# Side-chain changes in a nanobody designed against an antibiotic acetyltransferase

The target was an antibiotic acetyltransferase from Bacillota.

Target sequence: MKWRKINKHNDTFYVNITDFNCVSVGKGTYGPIDVLINVDKYKLNIGNYCSIADDVRFILSSDHPLHRISTYPFNEKIFGELGTSAVSKGDIIVHDDVWIGTRSIILSGVEIGQGAVIAAGSIVTKDVPPYAIVAGIPAKIVKYRFSEDLIKELLKIDFSKIDDDLIKENKVLFNENIESVIQIKKIQNRWEWTAK

Starting nanobody, numbered sequentially along the chain: QVQLVETGGGLVQPGGSLRLSCTASGFRGRFRLMTWYRQAPGKQRELVAVIPAGLPITNYTDSVRGRFTISRDNTKNMVYLQMNSLKPEDTAVYYCNVRGSDSWGQGTQVTVSS

All structures and binding outcomes described here were computed, and none was measured.

## The three binding loops

After the first trial placed valine at the binder's Leu55 (CDR2) and aspartate at Arg99 (CDR3), predicted binding was weaker. Neither the starting design nor the variant had a reliable pose, so contacts could not explain the difference.

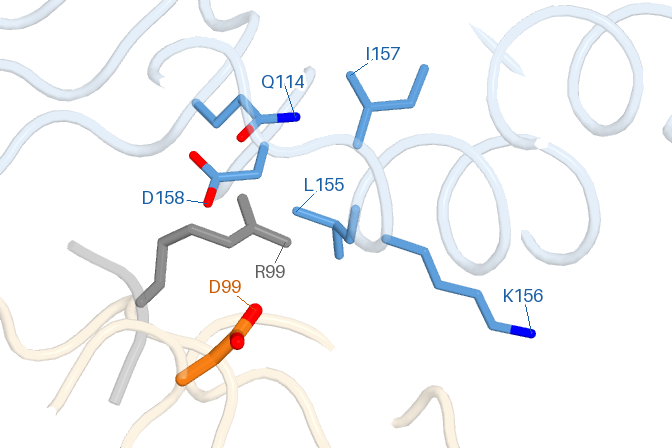
Aspartate in place of Arg99 near the target's Gln114, Leu155 and Asp158, with the old side chain gray, the new one orange and target residues blue. The close-ups each come from a single predicted structure, whose polar contacts are dashed; only those that persist from model to model count as bonds in the text.

Lysine in place of Arg28 and aspartate in place of Gly29, both in CDR1, appeared to impair modelled binding. The pair added negative charge and restricted a flexible backbone position, but the pose remained uncertain.

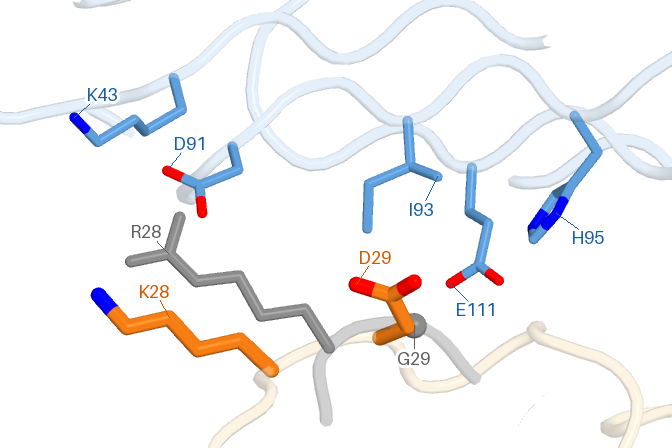
Lysine at 28 and aspartate at 29, with the target's Asp91, Ile93 and Glu111.

With lysine in place of Phe31 and phenylalanine in place of Arg99, predicted binding went down. CDR1 and CDR3 had in effect traded an aromatic ring and a positive charge, without yielding a credible interface.

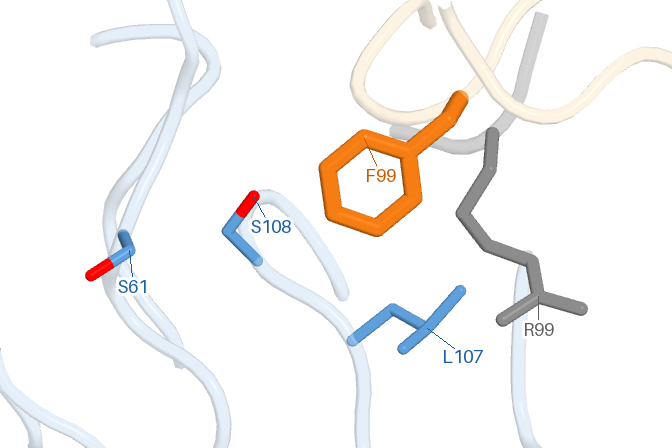
Phenylalanine in place of Arg99, with the target's Ser61, Leu107 and Ser108, the old binder overlaid on the new pose.

After tyrosine replaced Arg32 in CDR1 and lysine replaced Leu55, the binder was expected to bind more loosely. Again there were no dependable contacts to interpret.

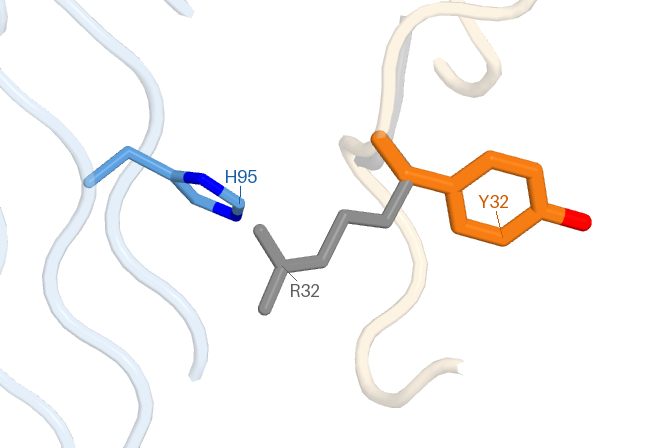
Tyrosine in place of Arg32, with the target's His95.

Lysine in place of Arg28, now with isoleucine in place of Phe31, appeared to weaken predicted binding. Charge and hydrophobicity were conserved, but the pose was unresolved, and the starting design remained the incumbent.

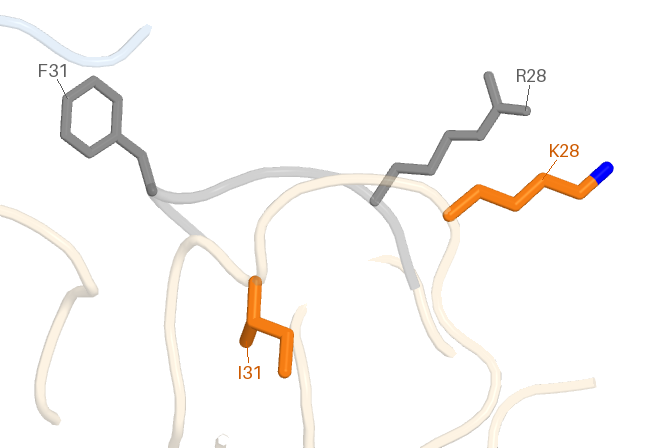
Isoleucine at 31 and lysine at 28, the old binder overlaid on the new pose, with no target residue near enough to draw.

## CDR2 and CDR1

With leucine in place of Ile57 and alanine in place of Thr58, both in CDR2, predicted binding rose sharply. A well-defined pose emerged, in which Leu57 lay against the target's helical residues Glu148, Lys152 and Leu155, while Ala58 grazed Lys152. Leucine plausibly suited a surface formed by another leucine and the carbon stems of charged side chains, although the two changes could not be separated. Both entered the incumbent.

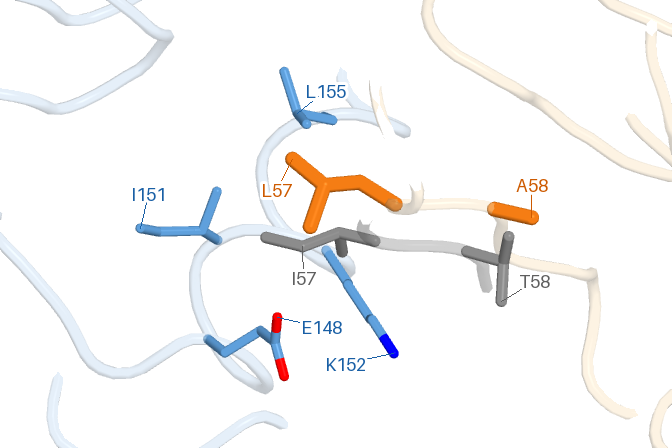
Leucine at 57 and alanine at 58, with the target's Glu148, Ile151, Lys152 and Leu155.

After serine replaced Arg30 in CDR1 and valine replaced Leu57, the binder was predicted to bind far more loosely. The pose became unreliable. Arg30 had formed salt bridges with the target's Glu111 and Asp127 and a hydrogen bond to its Gly109 backbone. Serine lacked the necessary charge and length, while valine may have fallen short of the helix.

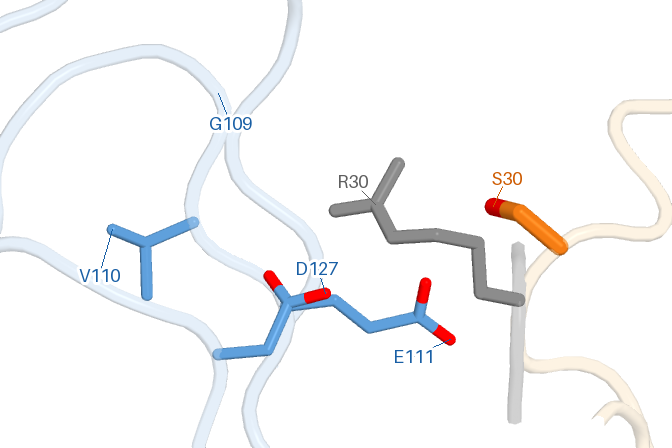
Serine in place of Arg30, overlaid on the earlier pose, with the target's Gly109, Glu111 and Asp127.

Isoleucine in place of Gly29, together with valine in place of Leu57, appeared to impair modelled binding severely. No dependable pose survived. Gly29 had only brushed the target's Ile93 and Glu111, where a branched side chain might have crowded the loop. Valine at 57 was common to this trial and the previous one, which implicated it without isolating it.

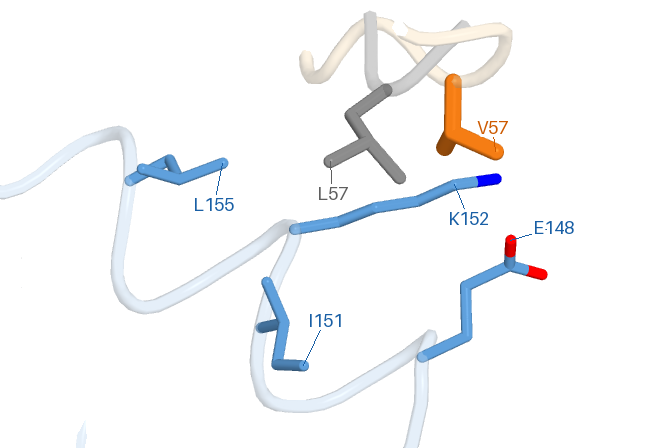
Valine in place of Leu57, overlaid on the earlier pose, with the target's Glu148, Lys152 and Leu155.

With threonine in place of Arg28 and isoleucine in place of Leu33, both in CDR1, predicted binding went up. Position 28 gave up a salt bridge with the target's Asp91 for slight contact with Ile93. Leu33 had rested on the target's Leu155, whereas Ile33 only skimmed Leu155 and Gln114. The gain may have been indirect, since the binder's Arg99 acquired a hydrogen bond to Gln114. Both changes were carried forward.

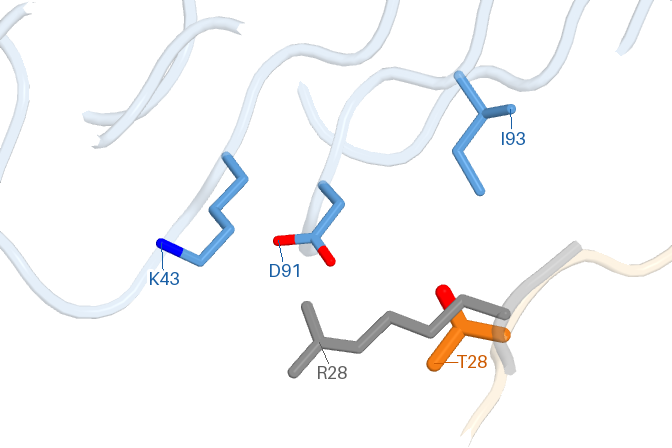
Threonine in place of Arg28, with the target's Lys43, Asp91 and Ile93.

## CDR3 and the other loops

After arginine returned in place of Thr28 and glutamine replaced Arg99, the binder was expected to bind more loosely. Arg99 had hydrogen-bonded to the target's Gln114 and to the backbone of Leu155 and Ile157. The shorter, neutral glutamine kept only the Leu155 bond and the packing against Asp158, and the binder's Tyr37 lost a hydrogen bond to the target's Lys161. The restored salt bridge from Arg28 to Asp91 apparently did not compensate.

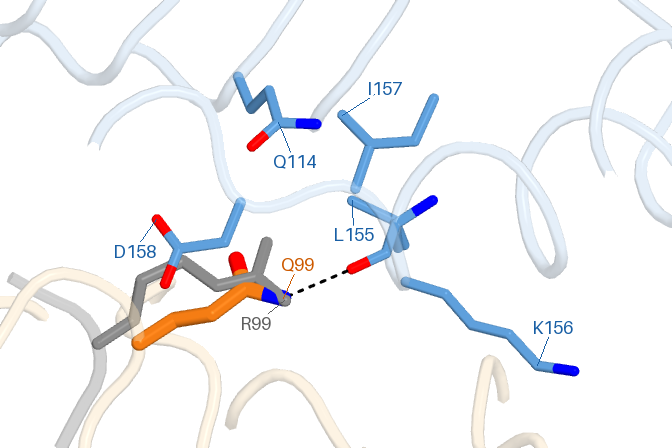
Glutamine in place of Arg99, with the target's Gln114, Leu155, Ile157 and Asp158.

Leucine in place of Phe31 and valine in place of Pro52 (CDR2) appeared to improve predicted binding. Phe31 had spread over the target's Glu111, Gly113 and Asp127 to Pro130, whereas Leu31 retained only the packing and backbone hydrogen bond with Glu111. Val52, however, settled against the target's Pro130 and Leu155, where proline had merely grazed Leu155. The binder's Ile33 and Val50 gained packing on Gln114 and Leu155 respectively, though Leu57 left Glu148. A closer hydrophobic fit around Leu155 may have outweighed the losses, and both changes joined the incumbent.

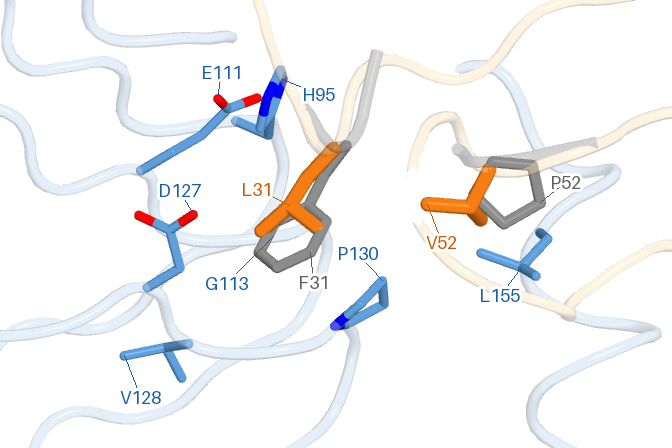
Leucine at 31 and valine at 52, with the target's Glu111, Pro130 and Leu155.

With isoleucine in place of Gly29 and tyrosine in place of Arg32, predicted binding fell steeply. Arg32 had lain against the target's His95, and Gly29 beside Ile93 and Glu111, but the variant had no reliable pose. Either a branched residue or a rigid ring could have disturbed this stretch of CDR1.

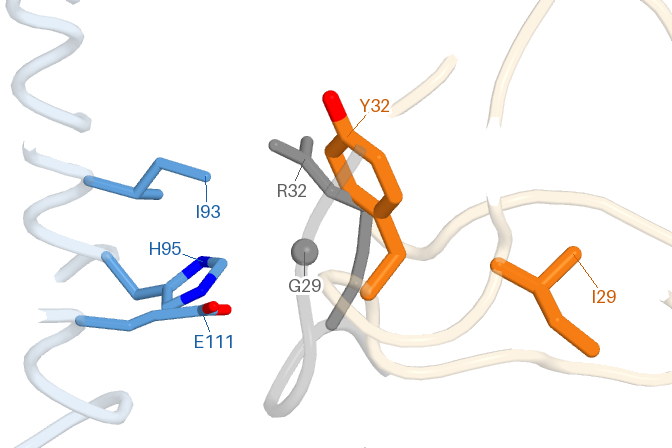
Tyrosine at 32 and isoleucine at 29, overlaid on the earlier pose, with the target's Ile93, His95 and Glu111.

After glycine replaced Arg99 and tyrosine replaced Asp102, both in CDR3, the binder was predicted to bind much more weakly. Glycine kept none of the arginine's hydrogen bonds, nor the salt bridge it made in the incumbent with the target's Asp158. Tyr102 reached the target's Ser160, where aspartate had made no lasting contact, and the binder's Arg65 was no longer close to the like-charged target Lys185. Neither benefit seemed to offset the missing arginine.

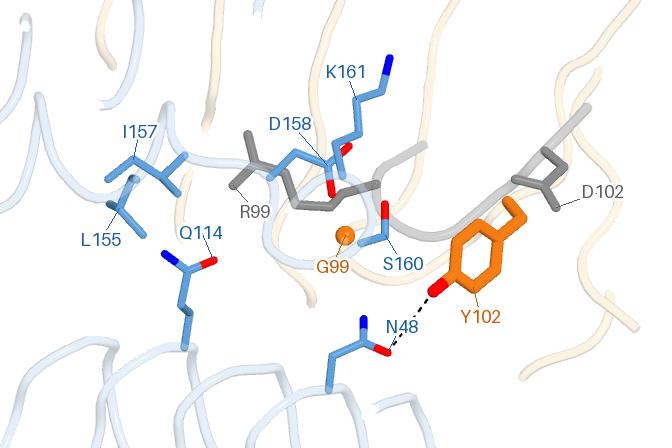
Glycine at 99 and tyrosine at 102, with the target's Gln114, Asp158 and Ser160.

Phenylalanine in place of Thr28, with proline back in place of Val52, appeared to impair modelled binding greatly. The ring, like threonine, only brushed the target's Ile93, while Pro52 kept Leu155 but lost Pro130. The binder's Val50 and Leu57 came off Leu155 and its Ile33 came off Gln114, as Leu57 shifted to the target's Glu148 and Ile151 and Leu55 met Tyr144. This suggested that the hydrophobic cluster had slipped, though neither change alone could be blamed.

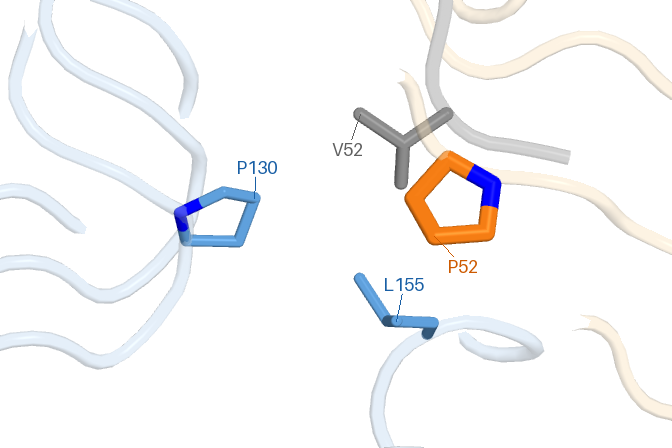
Proline in place of Val52, with the target's Pro130 and Leu155.

With proline in place of Arg30 and leucine in place of Arg99, predicted binding dropped sharply. The pose was no longer dependable. Neither replacement could pair with the target's Asp127 or Asp158 or offer side-chain hydrogen bonds, so the binder had probably lost both of these polar anchors.

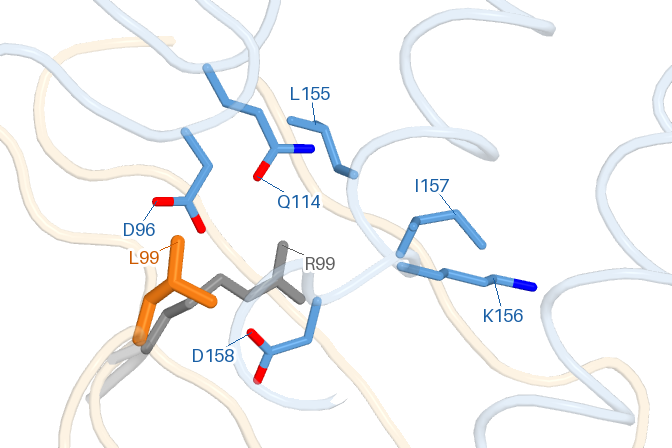
Leucine in place of Arg99, overlaid on the earlier pose, with the target's Gln114, Leu155 and Asp158.

After aspartate replaced Leu55 and lysine replaced Arg99, the binder was expected to bind more loosely. Position 55 lost its light contact with the target's Pro129 and Pro130. Lysine preserved the bonds to the Leu155 and Ile157 backbone, but not the Gln114 bond or the Asp158 salt bridge, perhaps because one amine could not span as many partners as a guanidinium group. Elsewhere, the binder's Asp102 paired with the target's Lys161 and its Leu31 reached Gly113, apparently without making up the loss.

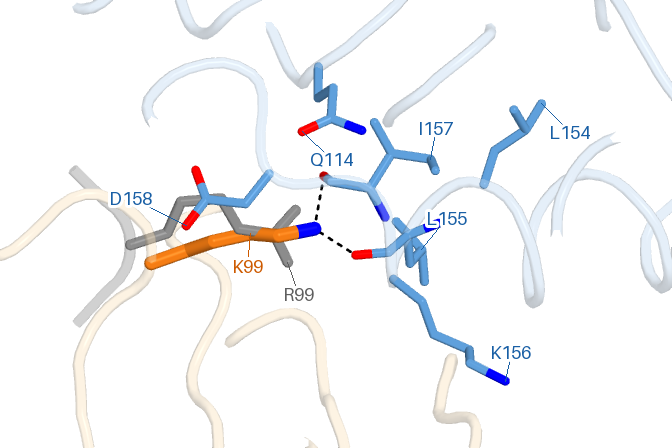
Lysine in place of Arg99, with the target's Gln114, Leu155, Ile157 and Asp158.

Lysine in place of Arg99, combined with serine in place of Gly100, appeared to impair predicted binding severely. The pose became uncertain. Gly100 had sat just against the target's Ser160, and since lysine had allowed a pose in the previous trial, the added side chain may have compounded the loss by crowding or stiffening CDR3.

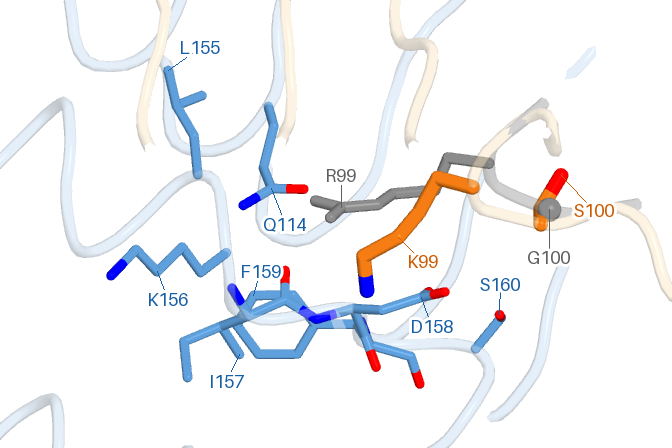
Lysine at 99 and serine at 100, overlaid on the earlier pose, with the target's Gln114, Asp158 and Ser160.

## The interface as a whole

The best design came from the eleventh trial and carried the new residues Thr28, Leu31, Ile33, Val52, Leu57 and Ala58. It had a confidently modelled interface and was predicted to bind far better than the start.

Final sequence: QVQLVETGGGLVQPGGSLRLSCTASGFTGRLRIMTWYRQAPGKQRELVAVIVAGLPLANYTDSVRGRFTISRDNTKNMVYLQMNSLKPEDTAVYYCNVRGSDSWGQGTQVTVSS

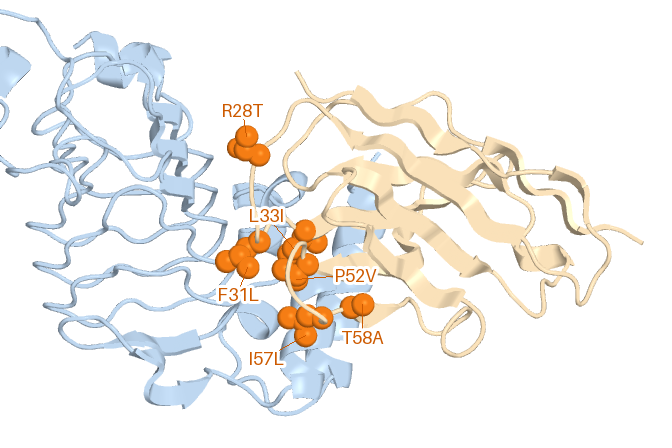
The final complex, with the target pale blue, the binder pale orange and side chains that differ from the start as orange spheres.

The predictions favored an aliphatic cluster around the target's Leu155, supplied by the binder's Ile33, Val50, Val52 and Leu57, with Val52 also covering Pro130. They favored arginine on either side of it: Arg30 for the target's Gly109, Glu111 and Asp127, and Arg99 for Gln114, Asp158 and the neighboring backbone. The binder's Leu31 held the target's Glu111, and its Arg32 lay on His95.

Positions that were never varied also contributed. The binder's Leu47, Asn59 and Tyr60 engaged the target's helix between Lys152 and Lys156, its Gln44 reached Trp193 and Lys196, and its Asp62 paired with Lys185. Its Arg65 remained near the target's Lys156 and Lys185, a possible source of repulsion.

Because every trial combined two changes, the cautions rest on inference. The predictions disfavored replacing Arg30 or Arg99, even with lysine at 99, as well as shortening Leu57 to valine, restoring proline at 52, placing tyrosine at 32, and adding side chains at Gly29 or Gly100.